# Reading a nanobody interface, mutant by mutant

Our target is a DUF1488 domain-containing protein from Shewanella.

Target sequence: MNQSVIFGDSCQWDTDRSSVHFVAQQQGMTIDCYINLAALLALSGLEEAQPQQVIALFEQFRFDIEDRAQELIDQEAVDEQGCLVINSI

Starting nanobody, numbered sequentially along the chain: QVQLVESGGGLVQAGGSLRLSCAASRSTSIPILMGWYRQAPGKQRELVADIYERGSTNYADSVKGRFTIARDNAKNTAYLQMNSLKPEDTAVYYCNALLYDGSYVSLWGQGTQVTVSS

The two are predicted to dock like this:
Amino acid sequence: MNQSVIFGDSCQWDTDRSSVHFVAQQQGMTIDCYINLAALLALSGLEEAQPQQVIALFEQFRFDIEDRAQELIDQEAVDEQGCLVINSI
Amino acid sequence: QVQLVESGGGLVQAGGSLRLSCAASRSTSIPILMGWYRQAPGKQRELVADIYERGSTNYADSVKGRFTIARDNAKNTAYLQMNSLKPEDTAVYYCNALLYDGSYVSLWGQGTQVTVSS
């Protein structure tokens, strides 16, 4: 289903998931999206990052990350908790 | 320098089992997260299963009920038991470990081929 998807501006580190959390909306429904750190580092071409650099890395690659999230949303690839998790590289 | 030492893998008939292991050698800290990704030709490397230091686990939908991940923190080693193997499980399996020692470090093993024949 190719419904319009809008991504919010915020993102935050989630320690319990070792991931960056961001938000998409489709048809007024909020979709919690995550990119795990291994995927973010691989996308960034890095094997290492300081904790304070993680959000900046997400922001630097936000367009690519949201594009990937859009693809997964179009495939209806949410997990059992209704979250979209980017954990492919 | 921490290295991931992988073992296991190989050729197996459909319906068979394999066990992979991955040790974080020379690590002075317990990895936050250990697990396996797999990559078939022409596909992205995708998460198969991972396990946190405290034992919570995640599995790809395609392997739930067939694969079991476990870890031994005294040895900084993770194990992937793969049962009821299918031809679509054929891939190179890469161990990944996430460590924290003032910075986050993501380490990858060299990969091991798993081939499931029909």

Nothing here is measured in a lab: structures and outcomes alike are computed predictions.

## 1. Leu98→Gly/Tyr104→Arg/Val105→Pro

We begin in the binder's CDR3 loop. Leu98 rests on target Leu37, and Val105 on target Glu48. Tyr104 sits among the target's Trp13, Leu37, Pro51 and Val54, with a backbone hydrogen bond to Ala49.

The predicted effect is strongly negative, and no reliable binding pose emerges. Stripping away hydrophobic contact, putting a charge in a nonpolar patch and constraining the backbone could each contribute.

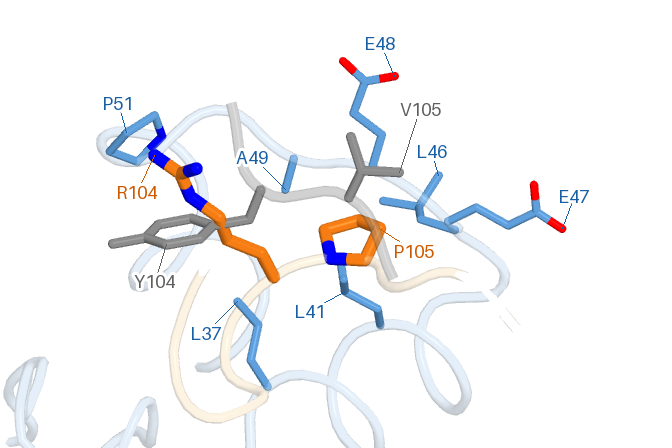
Tyr104→Arg/Val105→Pro is overlaid on the baseline pose, with old side chains gray, new ones orange, and target residues including Leu37, Glu48 and Pro51 blue. Dashes in these pictures mark polar contacts in a single prediction; the discussion ignores those that don't recur across predictions.

## 2. Gly102→Ser

The starting design is still our baseline. Its Gly102, in CDR3, only grazes target Gln50 and Pro51.

Serine is predicted to be neutral. It finds no lasting partner, and binder Gln44 loses its contacts with target Arg68 and Ile89, apparently at little cost. We keep glycine.

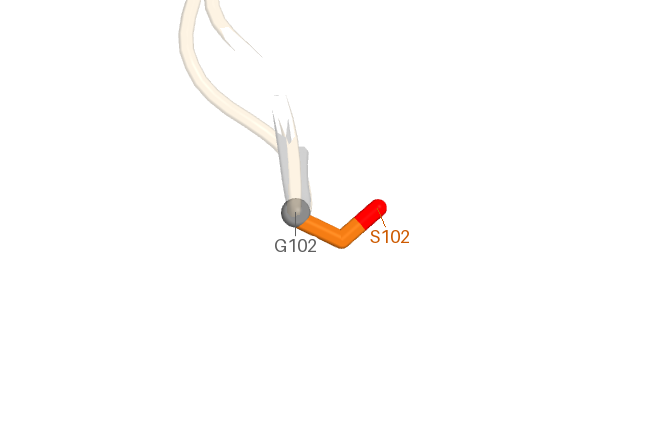
Gly102→Ser is shown with no target residue near enough to draw.

## 3. Gly102→Asp/Ser103→Glu/Ser106→Arg

Now we put charges at Gly102 and two nearby serines. Ser103 hydrogen-bonds to target Glu48 and lies against it and Gln50, while Ser106 pairs its backbone with that of target Glu47.

This mutant scores far below the baseline and cannot be placed with confidence. The new acids may be repelled by the target's glutamates, though we cannot single out one mutation.

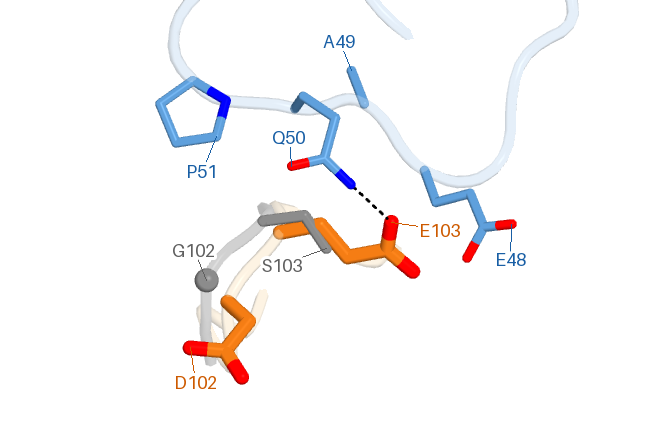
Gly102→Asp/Ser103→Glu appears beside target Glu48, Ala49, Gln50 and Pro51.

## 4. Tyr52→Ser

Let's move to CDR2, where Tyr52 hydrogen-bonds to the backbone of target Arg17.

The mutation is predicted to be beneficial, and it gives us a new baseline. Ser52 has no persistent contact here, but binder Arg54 gains a salt bridge to target Asp16, while binder Gln44 lets go of target Arg68 and Ile89. Removing the bulky ring plausibly lets the loop settle closer to Asp16.

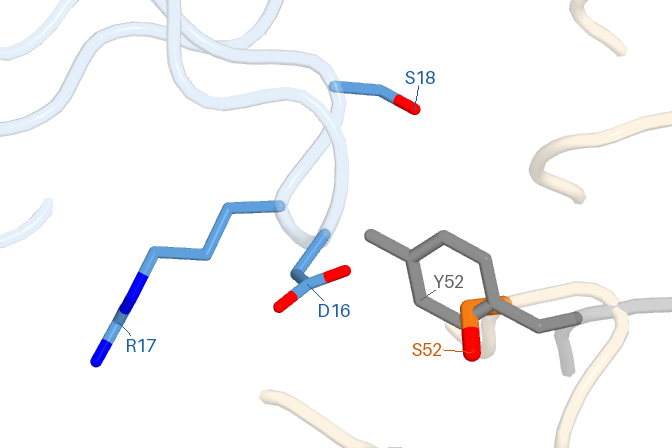
Tyr52→Ser is drawn with target Asp16, Arg17 and Ser18.

## 5. Asp50→Glu/Ser103→Ala/Val105→Asp

Asp50, in CDR2, hydrogen-bonds to target Asn36. Over in CDR3, Ser103 hydrogen-bonds to target Glu48 and touches Gln50, and Val105 leans on that same glutamate.

Together these mutations are predicted to destabilize the complex severely, leaving no trustworthy pose. One suspect is the aspartate placed beside target Glu48; the longer acid at 50 might also spoil a hydrogen bond.

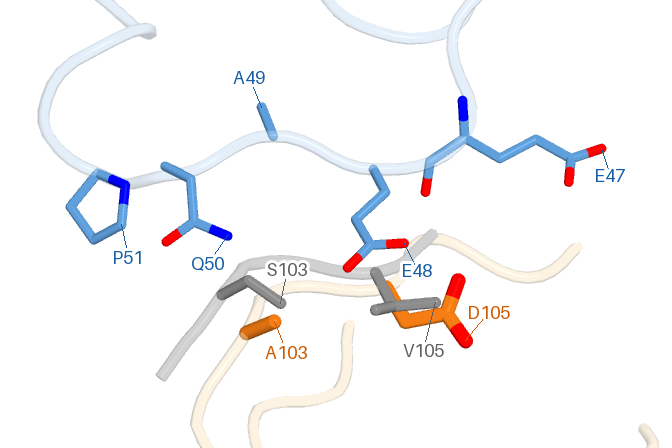
Ser103→Ala/Val105→Asp is overlaid on the baseline pose, alongside target Glu47 through Pro51.

## 6. Tyr100→Phe/Tyr104→Leu

Both of these CDR3 tyrosines touch target Pro51, and Tyr104 also covers the target's Trp13, Leu37 and Val54. Both replacements are nonpolar.

The pair is expected to reduce affinity sharply, and the binder's position becomes uncertain. Perhaps leucine cannot cover the patch as a flat ring does, but the hydroxyl lost at 100 could matter too.

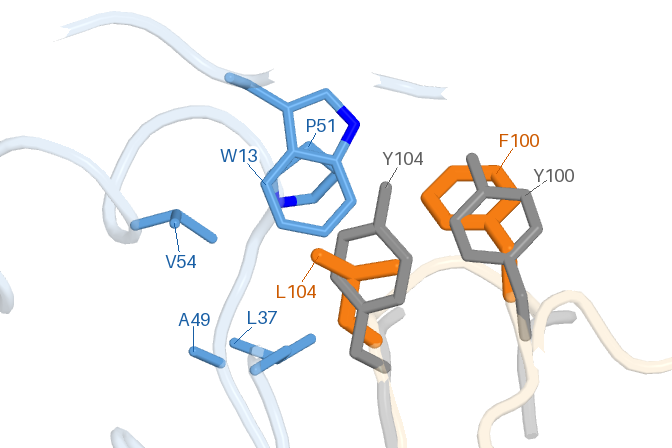
Tyr100→Phe/Tyr104→Leu is shown with target Trp13, Leu37, Ala49, Pro51 and Val54.

## 7. Asn96→Ile/Val105→His

Near the start of CDR3, Asn96 just brushes target Ala38. Val105, you'll recall, lies against target Glu48.

This mutant scores about level with the baseline, so we leave it behind. Ile96 stays marginal. His105 keeps the Glu48 contact and adds a hydrogen bond to it, while Ser103 loses its own, which may be an even trade. Binder Ser52 also gains a hydrogen bond to the backbone of target Asp16.

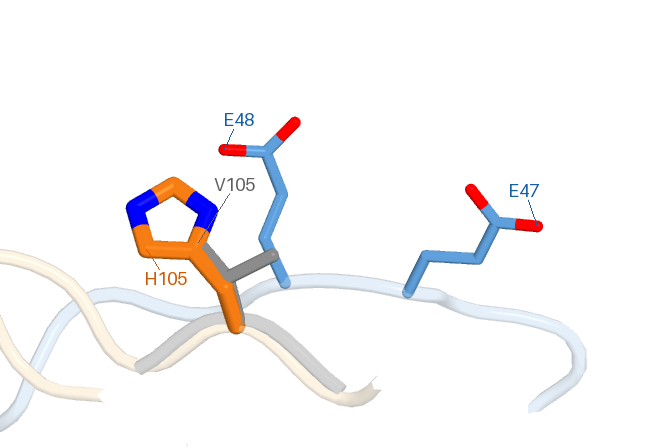
Val105→His appears next to target Glu47 and Glu48.

## 8. Ser103→Phe

What happens when Ser103, which hydrogen-bonds to target Glu48 and touches Gln50, becomes a large aromatic?

The predicted effect is negligible, and the baseline stands. Phe103 lies across both target residues without the hydrogen bond, and binder Val105 loses touch with Glu48. Packing can apparently substitute for that bond.

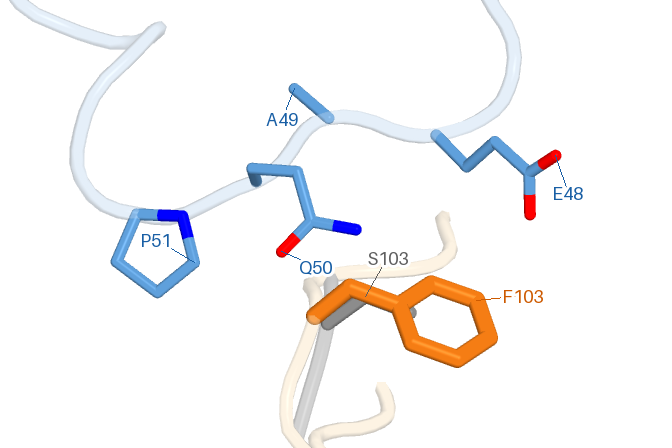
Ser103→Phe is drawn with target Glu48 through Pro51.

## 9. Ser103→Leu/Tyr104→Phe/Val105→Arg

Here we change three neighbors: Tyr104 on the target's hydrophobic patch, and the residues on either side, which both contact target Glu48.

The mutant scores above the baseline and replaces it. Leu103 spreads over target Glu48, Ala49 and Gln50. Phe104 preserves the tyrosine's contacts, backbone bond included, and Arg105 rests on target Glu48 without a salt bridge. Broader packing and a positive charge near acidic residues may both help, but the credit belongs to the set.

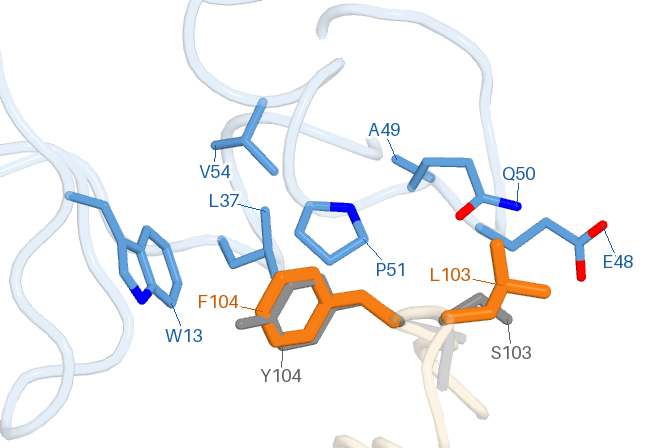
Ser103→Leu/Tyr104→Phe is shown with target Trp13, Leu37, Glu48 through Pro51, and Val54.

## 10. Ser29→Val/Phe104→Tyr/Arg105→Gln

Ser29, in CDR1, has no regular contact with the target. Phe104 occupies the patch around target Trp13, and Arg105 meets target Glu48.

The predicted effect is negative. Val29 still has no partner, Tyr104 now lies on a different surface, at target Ser44, Leu46, Leu57 and Phe61, and Gln105 only skims Leu46. Tyrosine fits the original patch in earlier designs, so its hydroxyl alone is unlikely to explain the move.

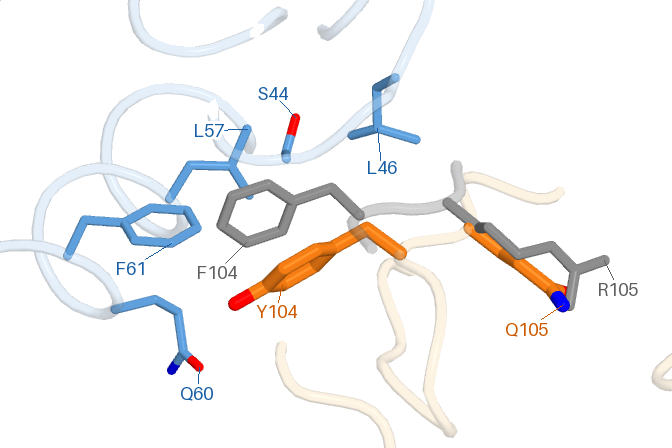
Phe104→Tyr/Arg105→Gln appears with target Ser44, Leu46, Leu57, Gln60 and Phe61, with the baseline binder overlaid on the mutant's pose.

## 11. Leu98→Trp/Leu103→Lys

Next come two CDR3 leucines. Leu98 contacts target Leu37, and Leu103 spans target Glu48 through Gln50.

This combination is predicted to be strongly deleterious. Yet Trp98 reaches target Leu37, Ala38, Leu41 and Glu47, Lys103 forms a salt bridge with target Glu48, and binder Ile32 and Asp50 gain contacts. The likely trouble is that the pose shifts: framework Tyr37 loses its hydrogen bond to target Asn36, and framework Arg45 its backbone bond to target Ile89. Local gains can come at a price elsewhere.

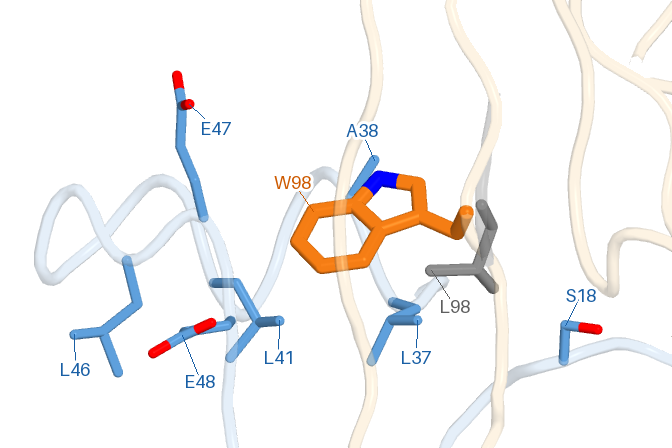
Leu98→Trp is drawn among target residues including Leu37, Ala38, Leu41 and Glu47.

## 12. Gly102→Pro

We return to binder Gly102, which now makes only glancing contact with target Pro51.

Proline scores far below the baseline, with no dependable pose. Since serine is tolerated in an earlier design, the likely problem is proline's restricted backbone, which may distort the loop leading to Phe104.

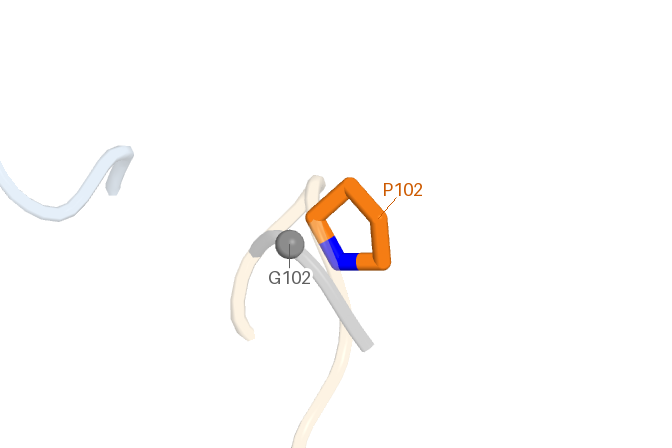
Gly102→Pro is overlaid on the baseline pose, with no target residue close enough to draw.

## 13. Arg105→Tyr

Binder Arg105 lies against target Glu48, and this time we change it alone.

Tyrosine is predicted to destabilize the complex greatly, and no convincing pose remains. Lost charge is probably not the whole story, because valine and histidine both serve in earlier designs. The long, rigid ring may simply fit poorly here.

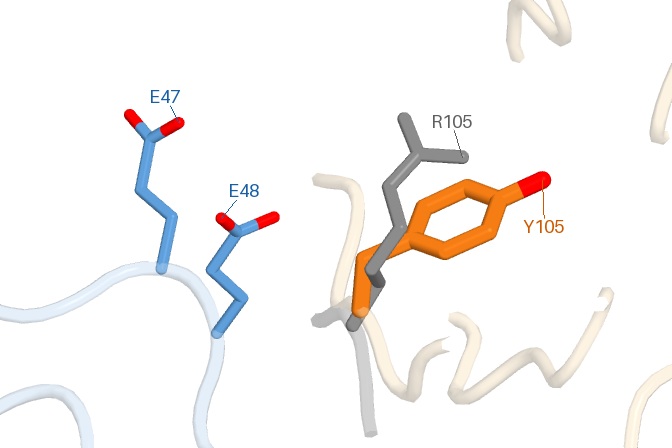
Arg105→Tyr is overlaid on the baseline pose beside target Glu47 and Glu48.

## 14. Leu103→Ile/Phe104→Tyr

Binder Leu103 covers target Glu48, Ala49 and Gln50, and Phe104 fills the adjoining hydrophobic patch.

These mutations are predicted to be neutral, so the baseline holds. Ile103 keeps Glu48 and Gln50 but gives up Ala49, and Tyr104 reproduces the phenylalanine's contacts. The patch seems to accept either ring.

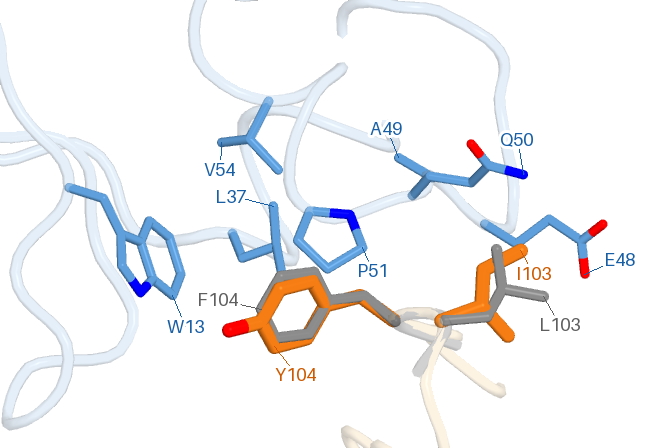
Leu103→Ile/Phe104→Tyr is shown with target Trp13, Leu37, Glu48 through Pro51, and Val54.

## 15. Leu33→Phe/Arg54→Lys/Leu98→Ala

Now we make one mutation in each CDR. In this baseline, Leu33 only brushes target Ser18 and Arg54 only brushes target Asp16, while Leu98 sits against target Leu37.

The predicted effect is large and negative, leaving no pose we can trust. Alanine probably falls short of Leu37, although crowding at 33 or the swap at 54 could also be responsible.

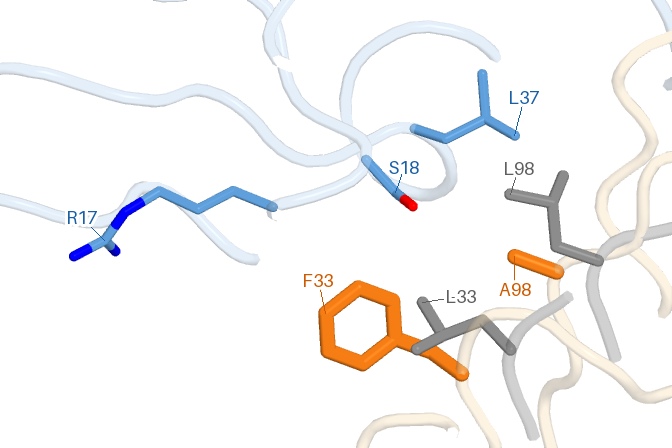
Leu33→Phe/Leu98→Ala appears with target Arg17, Ser18 and Leu37.

## 16. Ile32→Val/Leu99→Phe

Ile32, in CDR1, scarcely reaches target Ser18, and Leu99, in CDR3, has no consistent target contact.

The pair is expected to enhance affinity, and we carry it forward. Neither new side chain gains a contact. Instead, binder Leu33 settles against target Ser18 and Asn36, and binder Arg45 against target Ile89, while binder Gln44 leaves target Ser88. The benefit looks indirect, perhaps arising from repacking within the loops.

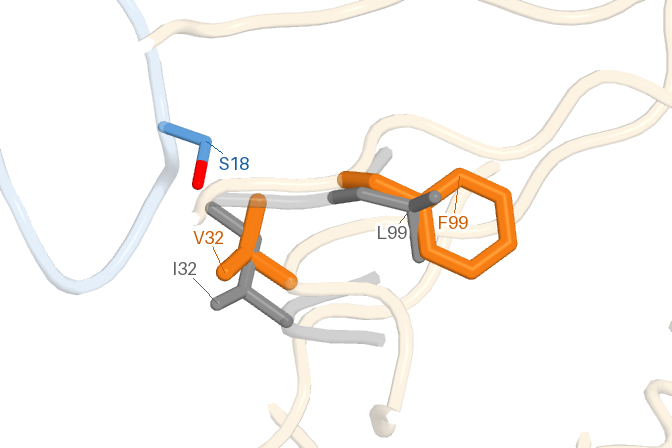
Ile32→Val/Leu99→Phe is drawn with target Ser18.

## 17. Val32→His

Binder Val32 makes only faint contact with target Ser18, and histidine is larger and more polar.

The mutation is predicted to be strongly deleterious. His32 touches Ser18 just as faintly, but binder Leu33 loses its packing against target Ser18 and Asn36, and binder Asp50 loses its hydrogen bond to Asn36. Position 32 seems to matter through how it supports its neighbors.

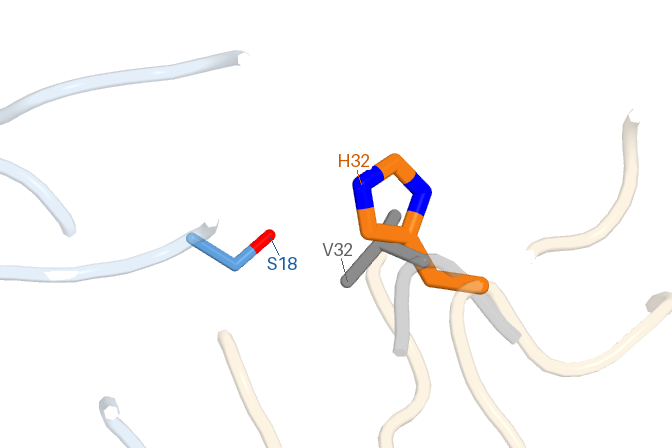
Val32→His is shown near target Ser18.

## What this target wants

The best design is mutant 16, which scores far above the start. It carries Ile32→Val/Tyr52→Ser/Leu99→Phe/Ser103→Leu/Tyr104→Phe/Val105→Arg, and its interface is predicted with confidence.

Final sequence: QVQLVESGGGLVQAGGSLRLSCAASRSTSIPVLMGWYRQAPGKQRELVADISERGSTNYADSVKGRFTIARDNAKNTAYLQMNSLKPEDTAVYYCNALFYDGLFRSLWGQGTQVTVSS

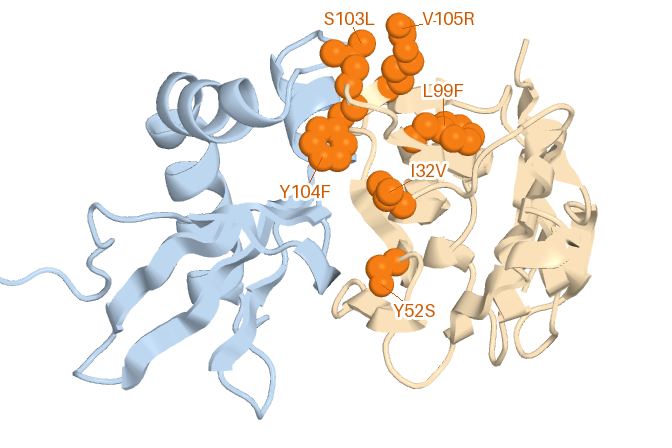
The whole final complex shows the target in pale blue and the binder in pale orange, with side chains that differ from the start as orange spheres.

In CDR3, the predictions favor phenylalanine or tyrosine at 104, covering target Trp13, Leu37, Pro51 and Val54, with Leu98 and Tyr100 alongside. The backbones of binder residues 104 and 106 bond to target Ala49 and Glu47. Position 103 accepts serine or several hydrophobic side chains, and the favored combination has leucine there and arginine at 105.

In the other loops, they favor a small serine at 52, with Arg54 reaching target Asp16, and a compact aliphatic residue at 32, paired with Phe99. Binder Leu33, Tyr37 and Asp50 gather around target Asn36. The framework also holds the target's tail, through backbone bonds from Arg45 to Ile89 and from Leu47 to Asn87, with binder Trp108 against Ile89.

They disfavor proline at 102, tyrosine at 105 and histidine at 32, each tested alone. Less certainly, because these come in combinations, they argue against adding acids near target Glu48, removing the ring at 104, or making residue 98 much smaller or larger.